The starting design is a nanobody that sits against helices and neighbouring loops of a heme-binding protein from Nocardia, using all three CDR loops and part of its framework. Every structure and every verdict on binding here comes from computation, not experiment.

Target sequence: MVLTLDEAHAISARIRSRAAKLGARVTVAVVDEGGHVRVLDRMDGAPPLSARIAPAKAAGVALFHRDGGELQQLQKAWPALFDRIDRLSPAPIVVGAGSRLIRRDGVVLGAVAVSGGRPEQDDECAEFGLATSRSTPDAA

Starting nanobody: QVQLQESGGGLVQAGGSLRLSCAASGNISSIPMMGWYRQAPGKEREFVAAIIRRLGPVYADSVKGRFTISRDNAKNTVYLQMNSLKPEDTAVYYCASDFPRYWGQGTQVTVSS

Backbone model:
């Protein structure tokens, strides 16, 4: 069971549609279960740095199996462990709102992250991108 | 839910060795991390060692070079080989998964001087 490119594009399209309605210009990154980029879409007007931050946020979520809010709590609780993992990661990890696991039938398929809006806007967009997806029905 | 069962704790003299085991069961199809934390009397629980999916093993500085973590994927079991044990290694050792989210009951390791 793997996240297909078509599914990743559909998630990104829904996110970008919601961002436009909010008046936000964002970058969307969809990564596989290993944290490798499947889709990276920077909207016109999105901050250039958001193209680096979005995939780093998604990679952290995929690696730790935690949405961005939970990952922030993990970083506070176990900073030394987090620092060791970050140094070992093959790609940069950023912690922040607007990043979420993609699941199907309890299986982690990857992650999505949004960067470029306010934290609450990024999270709303990520949530919307997954709300109509078949990839998030289960909690472990 | 993930259930974790530790074994292998006990009393050992300083300089000795001990091997802890932790078997995982339940919803274990994709466990991103399994590892060990410890808590000495009067101290906060601290990270010891873990195997992290796609990254391999990581160790706390205080145990690096003396402890080795390994995993038997067929049994969903991790092992902590503890060599050159010191009295300051005395603690309850907890198996944990998911960075952590799930905990075992703990196993006592006592290192006498």
């Amino acid at each position: 069971m793997v996240l297909t490119l078509d599914e990743a594009h559909a998630i990104s399209a829904r996110i970008r549609s919601r961002a436009a309605k909010l008046g936000a210009r964002v970058t969307v990154a969809v990564v596989d279960e290993g944290g490798h980029v499947r889709v990276l879409d920077r909207m016109d007007g999105a901050p250039p740095l958001s193209a680096r931050i979005a995939p780093a946020k998604a990679a952290g979520v995929a690696l730790f199996h935690r949405d961005g809010g939970e990952l922030q709590q993990l970083q506070k609780a176990w900073p030394a462990l987090f620092d060791r993992i970050d140094r070992l990661s093959p790609a940069p990890i950023v912690v922040g709102a607007g990043s979420r696991l993609i699941r199907r039938d309890g299986v982690v398929l990857g992650a999505v992250a949004v960067s470029g809006g306010r934290p609450e806007q990024d999270d709303e967009c990520a949530e919307f991108g997954l709300a109509t997806s078949r990839s998030t029905p289960d909690a472990a | 839910q993930v259930q974790l069962q530790e074994s292998g704790g006990g009393l050992v003299q300083a300089g000795g060795s001990l091997r802890l085991s932790c078997a995982a069961s339940g919803n274990i199809s994709s466990i991103p991390m399994m590892g060990w934390y410890r808590q000495a009397p009067g101290k906060e629980r601290e990270f010891v060692a873990a195997i992290i999916r796609r990254l391999g093993p990581v160790y706390a500085d205080s145990v690096k070079g003396r402890f080795t973590i390994s995993r038997d994927n067929a049994k969903n079991t991790v092992y902590l080989q503890m060599n050159s044990l010191k009295p300051e290694d005395t603690a309850v050792y907890y198996c944990a998964s998911d960075f952590p989210r799930y905990w075992g009951q703990g196993t006592q390791v006592t290192v006498s001087s």

Residues are numbered sequentially along each chain, not by an antibody scheme. The binder's CDR3 rests Phe99 against target Phe64, Leu74 and Ile85, while binder Tyr37, Arg45, Pro100 and Trp103 gather around target Trp78. CDR2 spans from target Glu33 to Arg84, which forms a salt bridge with framework Asp61.

The first design swaps binder proline 57 to threonine, aspartate 98 to serine and arginine 101 to glutamate. Pro57 grazes target Leu88, Asp98 makes a backbone hydrogen bond to target Arg66, and Arg101 lies against that arginine while pairing with target Glu70. This sequence is predicted to bind more loosely than the start and has no reliable placement. Glutamate could relieve repulsion from Arg66 but might repel Glu70 instead.

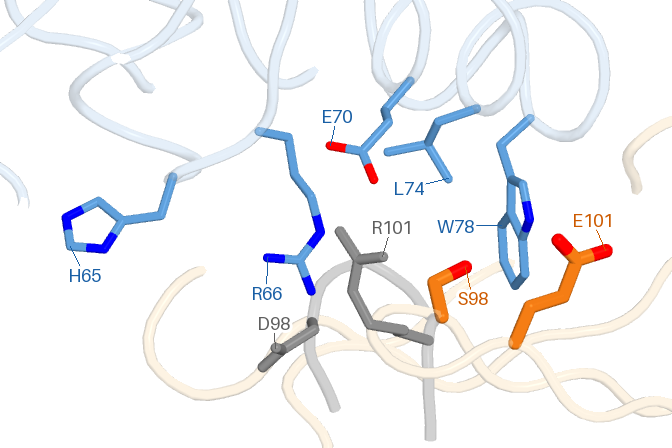
Binder arginine 101 to glutamate and aspartate 98 to serine near target Arg66 and Glu70, with old side chains gray, new ones orange and target residues blue. Only one of the repeated predictions is pictured each time, with dashes for its possible hydrogen bonds; only those that persist from model to model count as bonds in the text.

Again from the start, binder phenylalanine 99, which touches target Phe64, Leu74 and Ile85, goes to glutamate. Computed affinity is lower. No dependable pose emerges, probably because a charged carboxylate is costly to bury among hydrophobic side chains.

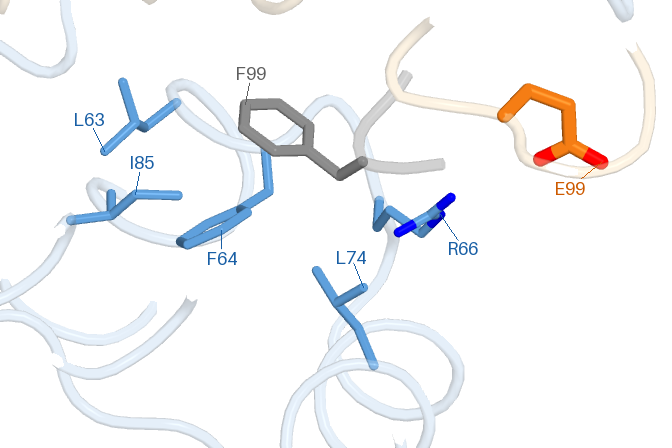
Binder phenylalanine 99 to glutamate, laid onto the earlier pose, among target Phe64, Leu74 and Ile85.

The next design changes binder proline 32 to glutamate, arginine 54 to glutamine and tyrosine 102 to tryptophan. Pro32 rests on target His65, Arg54 forms a salt bridge with target Glu33 and touches Gly34, and Tyr102 has no steady partner. Together the swaps weaken the modelled interaction. The new contacts are unresolved, and no one swap can be blamed.

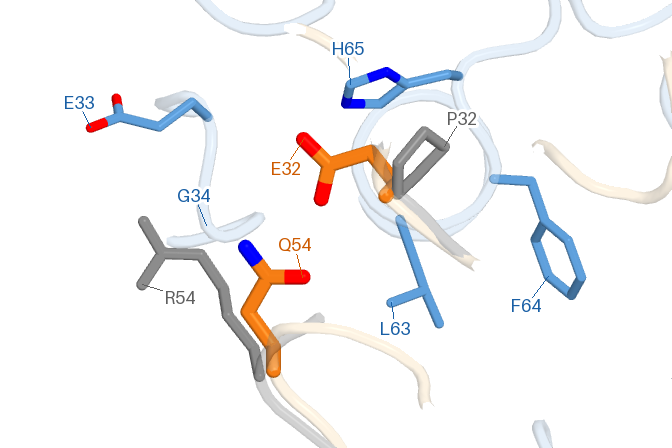
Binder proline 32 to glutamate and arginine 54 to glutamine, laid onto the earlier pose, near target Glu33, Gly34 and His65.

Another design swaps binder serine 30 to methionine, leucine 55 to phenylalanine and tyrosine 59 to serine. Ser30 brushes target His65, Leu55 leans on target Leu63, and the Tyr59 backbone hydrogen-bonds to target Arg84. Predicted recognition of the target is poorer, with no settled pose. A rigid ring may fit badly where leucine sits, though either companion could be responsible.

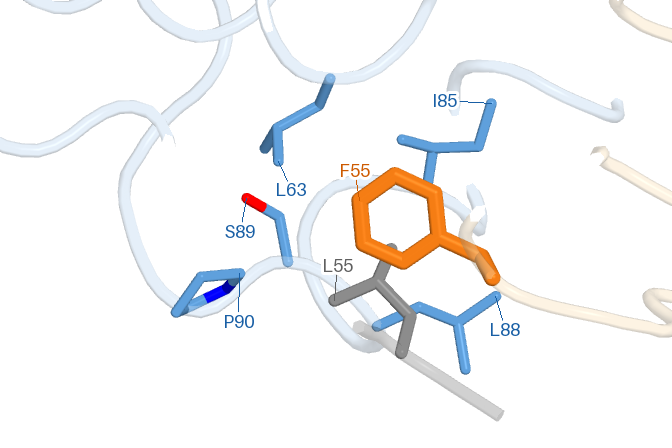
Binder leucine 55 to phenylalanine beside target Leu63, Ile85 and Leu88.

Binder serine 30 now goes to histidine, aspartate 98 to serine and phenylalanine 99 to methionine. The old residues meet target His65, Arg66 and the hydrophobic patch around Phe64, respectively. This binder is expected to stick less well than the start, and its position is uncertain. Methionine is hydrophobic, but may be a poor substitute for a broad, flat ring.

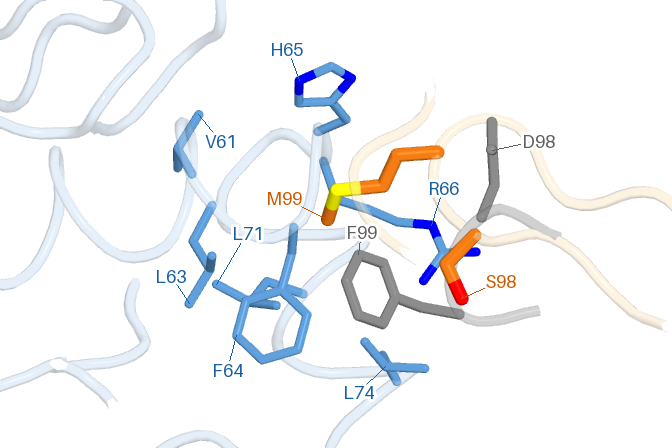
Binder phenylalanine 99 to methionine and aspartate 98 to serine, laid onto the earlier pose, near target Phe64, Arg66 and Leu74.

Within the binder's CDR3, aspartate 98 goes to asparagine, proline 100 to arginine and tyrosine 102 to isoleucine. Asp98 and Pro100 make backbone hydrogen bonds to target Arg66, Pro100 also touches target Trp78, and Tyr102 makes no lasting contact. The sequence is predicted to bind more loosely and cannot be placed reliably. Removing a negative charge and adding a positive one near Arg66 plausibly creates repulsion.

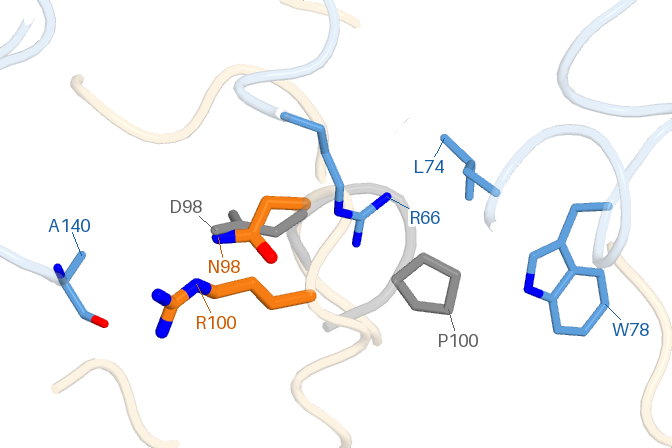
Binder proline 100 to arginine and aspartate 98 to asparagine, laid onto the earlier pose, near target Arg66 and Trp78.

The next swaps are binder proline 32 to glycine, proline 100 to phenylalanine and arginine 101 to serine. On the target, Pro32 meets His65, Pro100 meets Trp78 and Arg66, and Arg101 meets Arg66 and Glu70. Against the start, computed affinity is lower. There is no trustworthy pose, but losing both prolines may leave the loops too flexible.

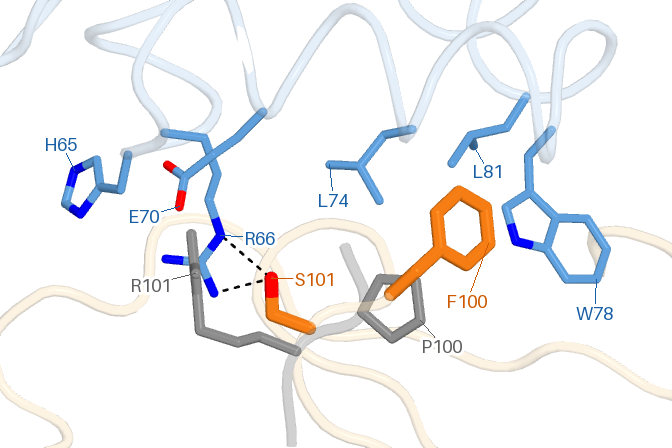
Binder proline 100 to phenylalanine and arginine 101 to serine near target Arg66, Glu70 and Trp78.

Another design changes binder serine 30 to threonine, isoleucine 31 to leucine and arginine 54 to phenylalanine. Ser30 skims target His65, Ile31 has no steady partner, and Arg54 pairs with target Glu33 beside Gly34. These swaps strengthen the predicted interaction, making this the best design so far, and all three are carried forward.

Binder Phe54 lies against target Glu33 and Gly34, while Thr30 and Leu31 make no steady contact. Binder Phe99 gains contacts with target Leu63 and Leu81. In exchange, the hydrogen bonds from binder Arg53 to target His65 and binder Pro100 to target Arg66 disappear, as does the contact of binder Val58 with target Leu88. Glycine leaves its backbone exposed, which may suit a flat ring, although this design does not isolate Phe54.

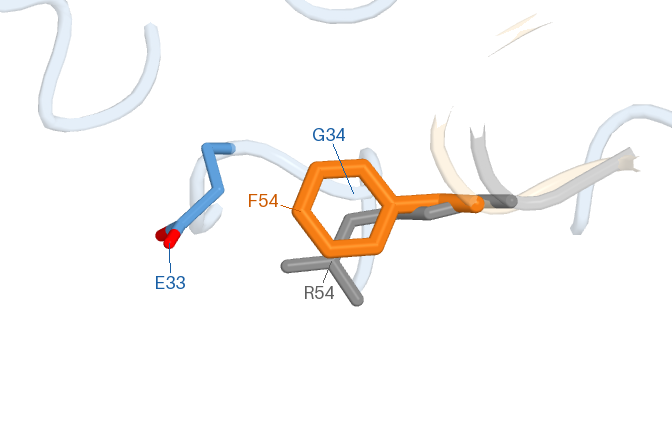
Binder arginine 54 to phenylalanine beside target Glu33 and Gly34.

On this new background, binder aspartate 98 goes to serine alone. Asp98 now holds target Arg66 through both a backbone hydrogen bond and a salt bridge. Modelled recognition is far poorer, with no reliable pose. Serine retains the backbone groups but lacks the charge, so the salt bridge probably matters.

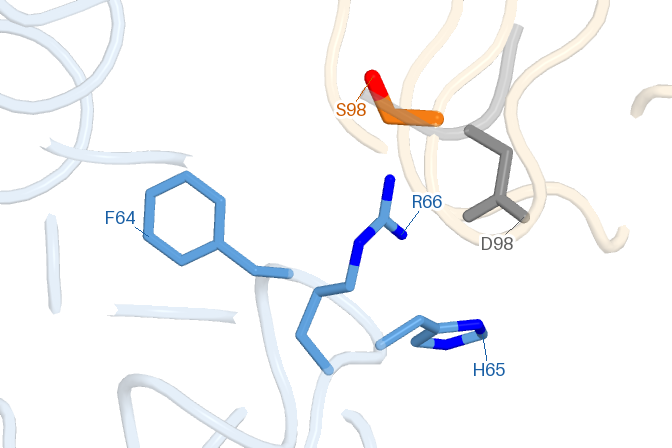
Binder aspartate 98 to serine, laid onto the earlier pose, near target Phe64, His65 and Arg66.

Next, binder arginine 53 goes to lysine, valine 58 to leucine and arginine 101 to glutamate. Arg53 grazes target Glu33 and Leu63, Val58 touches target Arg84, and Arg101 pairs with target Glu70 close to target Arg66 and Arg103. This binder is expected to stick far less well than the best design so far. Its contacts are unresolved, leaving the cause open.

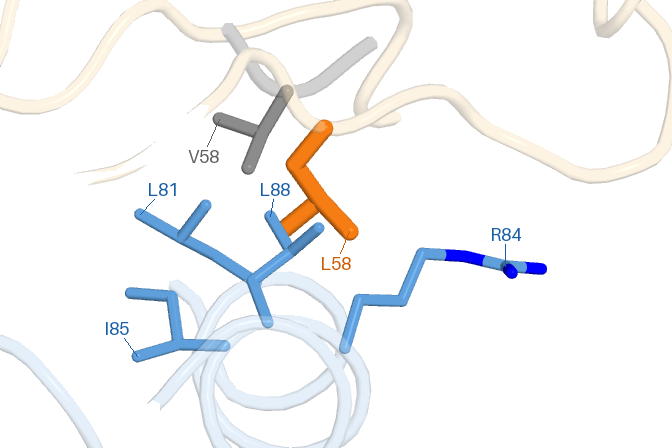
Binder valine 58 to leucine near target Leu81, Arg84 and Leu88.

A single swap takes binder phenylalanine 54, which covers target Glu33 and Gly34, to asparagine. The sequence is predicted to bind far more loosely and finds no settled position. A small polar amide probably cannot replace the ring's broad surface, which supports a role for Phe54 in the earlier gain.

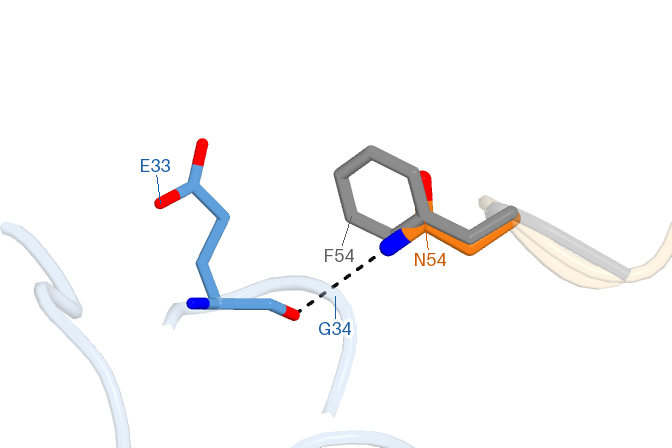
Binder phenylalanine 54 to asparagine beside target Glu33 and Gly34.

Binder proline 32, resting on target His65, then goes to alanine. Computed affinity falls far below that of the best design so far, and the pose is uncertain. Proline's ring offers both a contact surface and a constrained backbone, and either may be needed here.

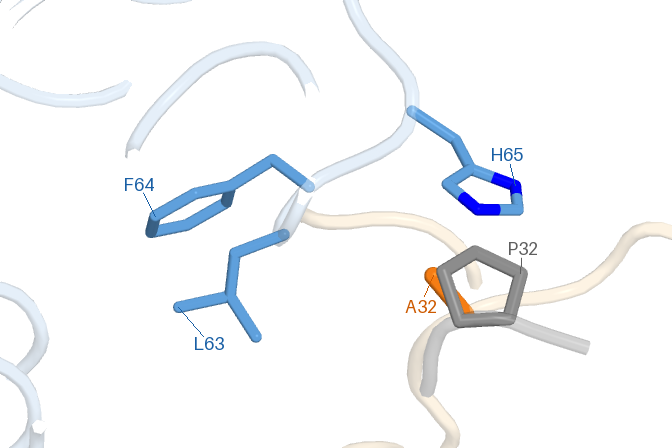
Binder proline 32 to alanine near target Leu63, Phe64 and His65.

In CDR2, binder isoleucine 52, which touches target Ile85, goes to phenylalanine. The swap greatly weakens the predicted interaction. Phe52 still reaches Ile85, but binder Phe99 loses a backbone hydrogen bond to target Arg66, and binder Arg101 loses its contacts with target Arg66 and Glu70. The bulkier ring may shift the binder enough to disturb CDR3.

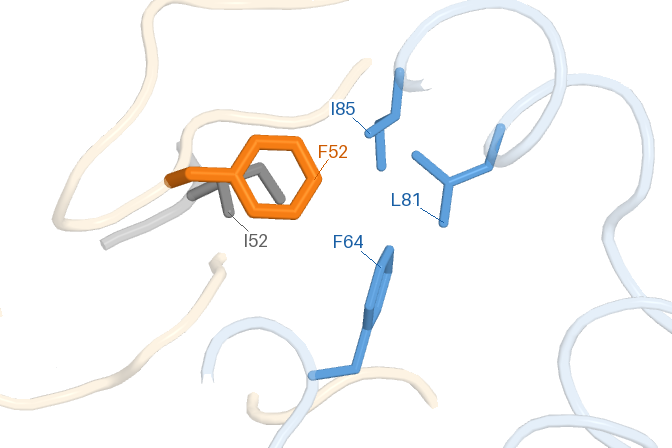
Binder isoleucine 52 to phenylalanine near target Phe64, Leu81 and Ile85.

In CDR1, binder methionine 33, which has no steady target contact, goes to glutamate. Predicted recognition is better, so this becomes the best design so far and the swap is kept. The new glutamate has no steady contact either, and binder Arg101 no longer lies firmly against target Arg66 or pairs with Glu70. The contacts do not explain the gain, though they suggest those Arg101 interactions are dispensable.

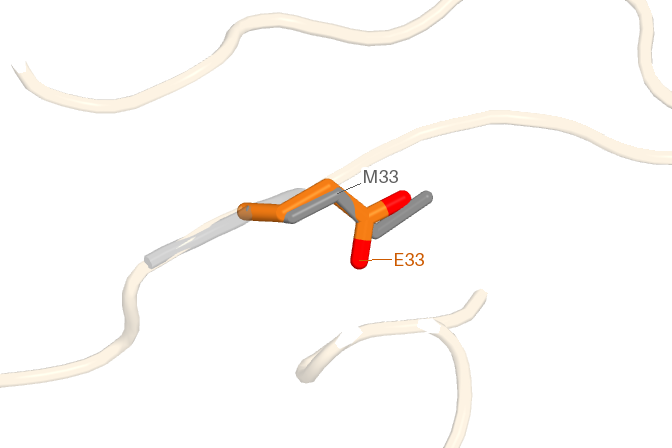
Binder methionine 33 to glutamate, with no target residue close enough to be drawn.

From there, binder isoleucine 52 goes to lysine, phenylalanine 54 to leucine and arginine 101 to lysine. Ile52 touches target Ile85, Phe54 covers target Glu33 and Gly34, and Arg101 only brushes target Arg66. This binder is expected to stick far less well, and has no dependable pose. A charge against Ile85 and the loss of the aromatic ring are both plausible costs.

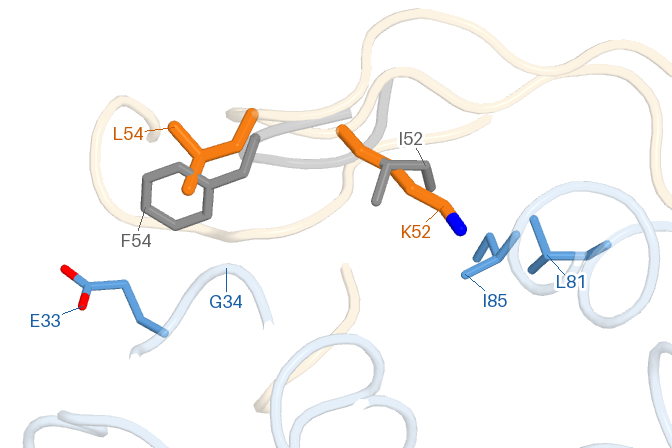
Binder isoleucine 52 to lysine and phenylalanine 54 to leucine, laid onto the earlier pose, near target Glu33, Gly34 and Ile85.

Another design swaps binder threonine 30 to serine, proline 32 to valine and leucine 55 to phenylalanine. Thr30 skims target His65 and Val107, Pro32 rests on His65, and Leu55 touches target Leu63 and Leu88. The sequence is predicted to bind far more loosely, with its placement unresolved. Losing Pro32 could be enough, judging by the alanine swap, though Phe55 may add crowding.

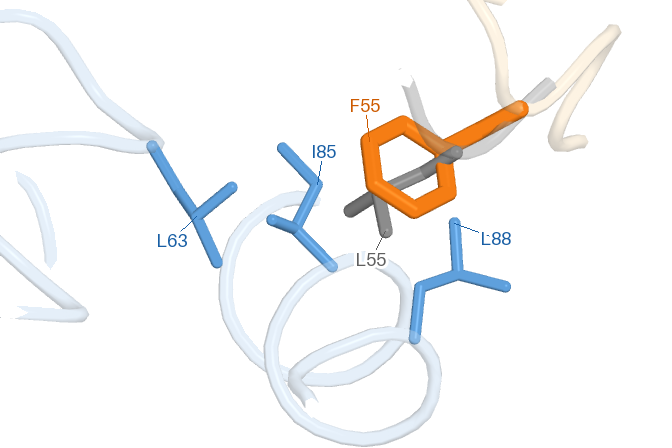
Binder leucine 55 to phenylalanine among target Leu63, Ile85 and Leu88.

Binder phenylalanine 54 and proline 100 both go to glycine next, along with arginine 101 to glutamate. Phe54 lies on target Glu33 and Gly34, Pro100 lies on target Trp78, and Arg101 grazes target Arg66. Computed affinity is far lower, and no reliable pose emerges. The glycines remove contact surface and loosen the backbone, which probably hurts in both loops.

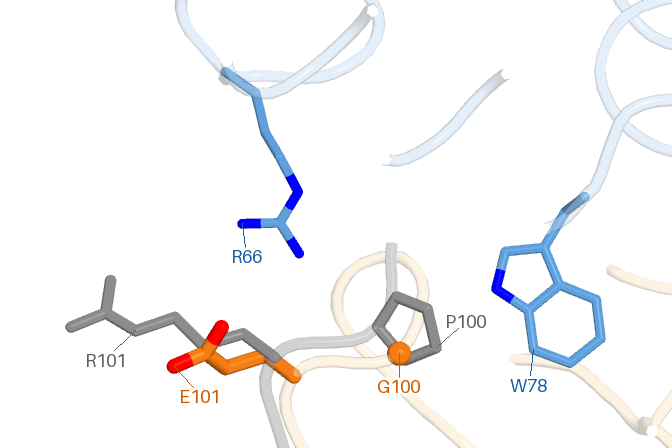
Binder arginine 101 to glutamate and proline 100 to glycine near target Arg66 and Trp78.

A further design changes binder threonine 30 to isoleucine, proline 57 to threonine and arginine 101 to leucine. Thr30 lightly touches target His65 and Val107, Pro57 has no steady partner, and Arg101 brushes target Arg66. The swaps greatly weaken the modelled interaction. Ile30 and Leu101 make no steady contact, Thr57 grazes target Leu88, and binder Phe99 loses its contact with target Leu81. These small changes do not readily explain so large a drop.

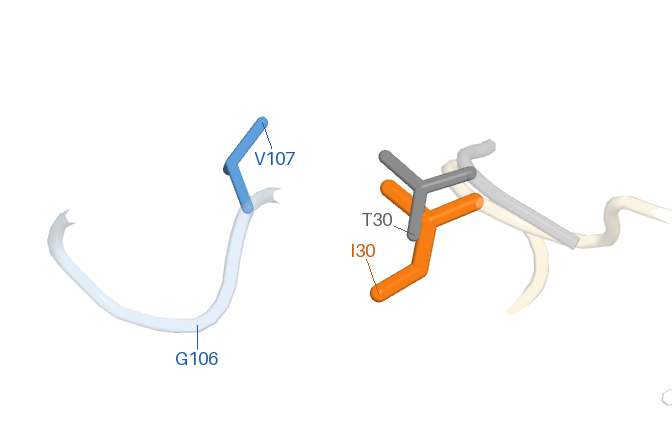
Binder threonine 30 to isoleucine near target Gly106 and Val107.

The best design overall carries serine 30 to threonine, isoleucine 31 to leucine, methionine 33 to glutamate and arginine 54 to phenylalanine. It is predicted to bind far better than the start, with moderate confidence in its modelled interface.

Final nanobody: QVQLQESGGGLVQAGGSLRLSCAASGNISTLPEMGWYRQAPGKEREFVAAIIRFLGPVYADSVKGRFTISRDNAKNTVYLQMNSLKPEDTAVYYCASDFPRYWGQGTQVTVSS

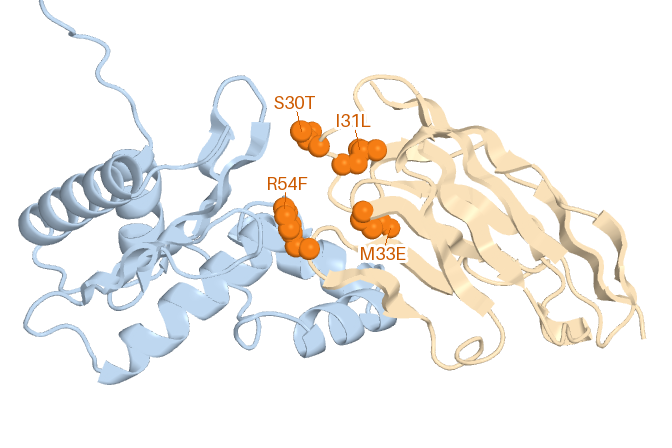
The whole final complex, with the target pale blue, the binder pale orange and the side chains that differ from the start as orange spheres.

The predictions favor a binder that covers this target's hydrophobic helical surface with closely fitting side chains: aromatic Phe99 against target Phe64, Leu74, Leu81 and Ile85, aliphatic Ile52 against Ile85, and Leu55 against Leu63 and Leu88. Around that core, they favor an aromatic ring at binder position 54 over target Glu33 and Gly34, a negative charge at 98 facing target Arg66, and proline at 32 against target His65. Glutamate at binder position 33 is also favored, for reasons the contacts do not reveal. The best design keeps Pro100 and the framework contacts around target Trp78 and Arg84, although Pro100 is never changed alone and the framework is never varied.

The predictions argue against a negative charge at binder position 99, a bulky ring at 52, a small polar residue at 54, and the loss of Asp98 or Pro32. Phenylalanine at 55 and replacements for Pro57, Pro100 or Arg101 also appear only in designs predicted to bind less well, but always alongside other swaps, so those warnings are less certain.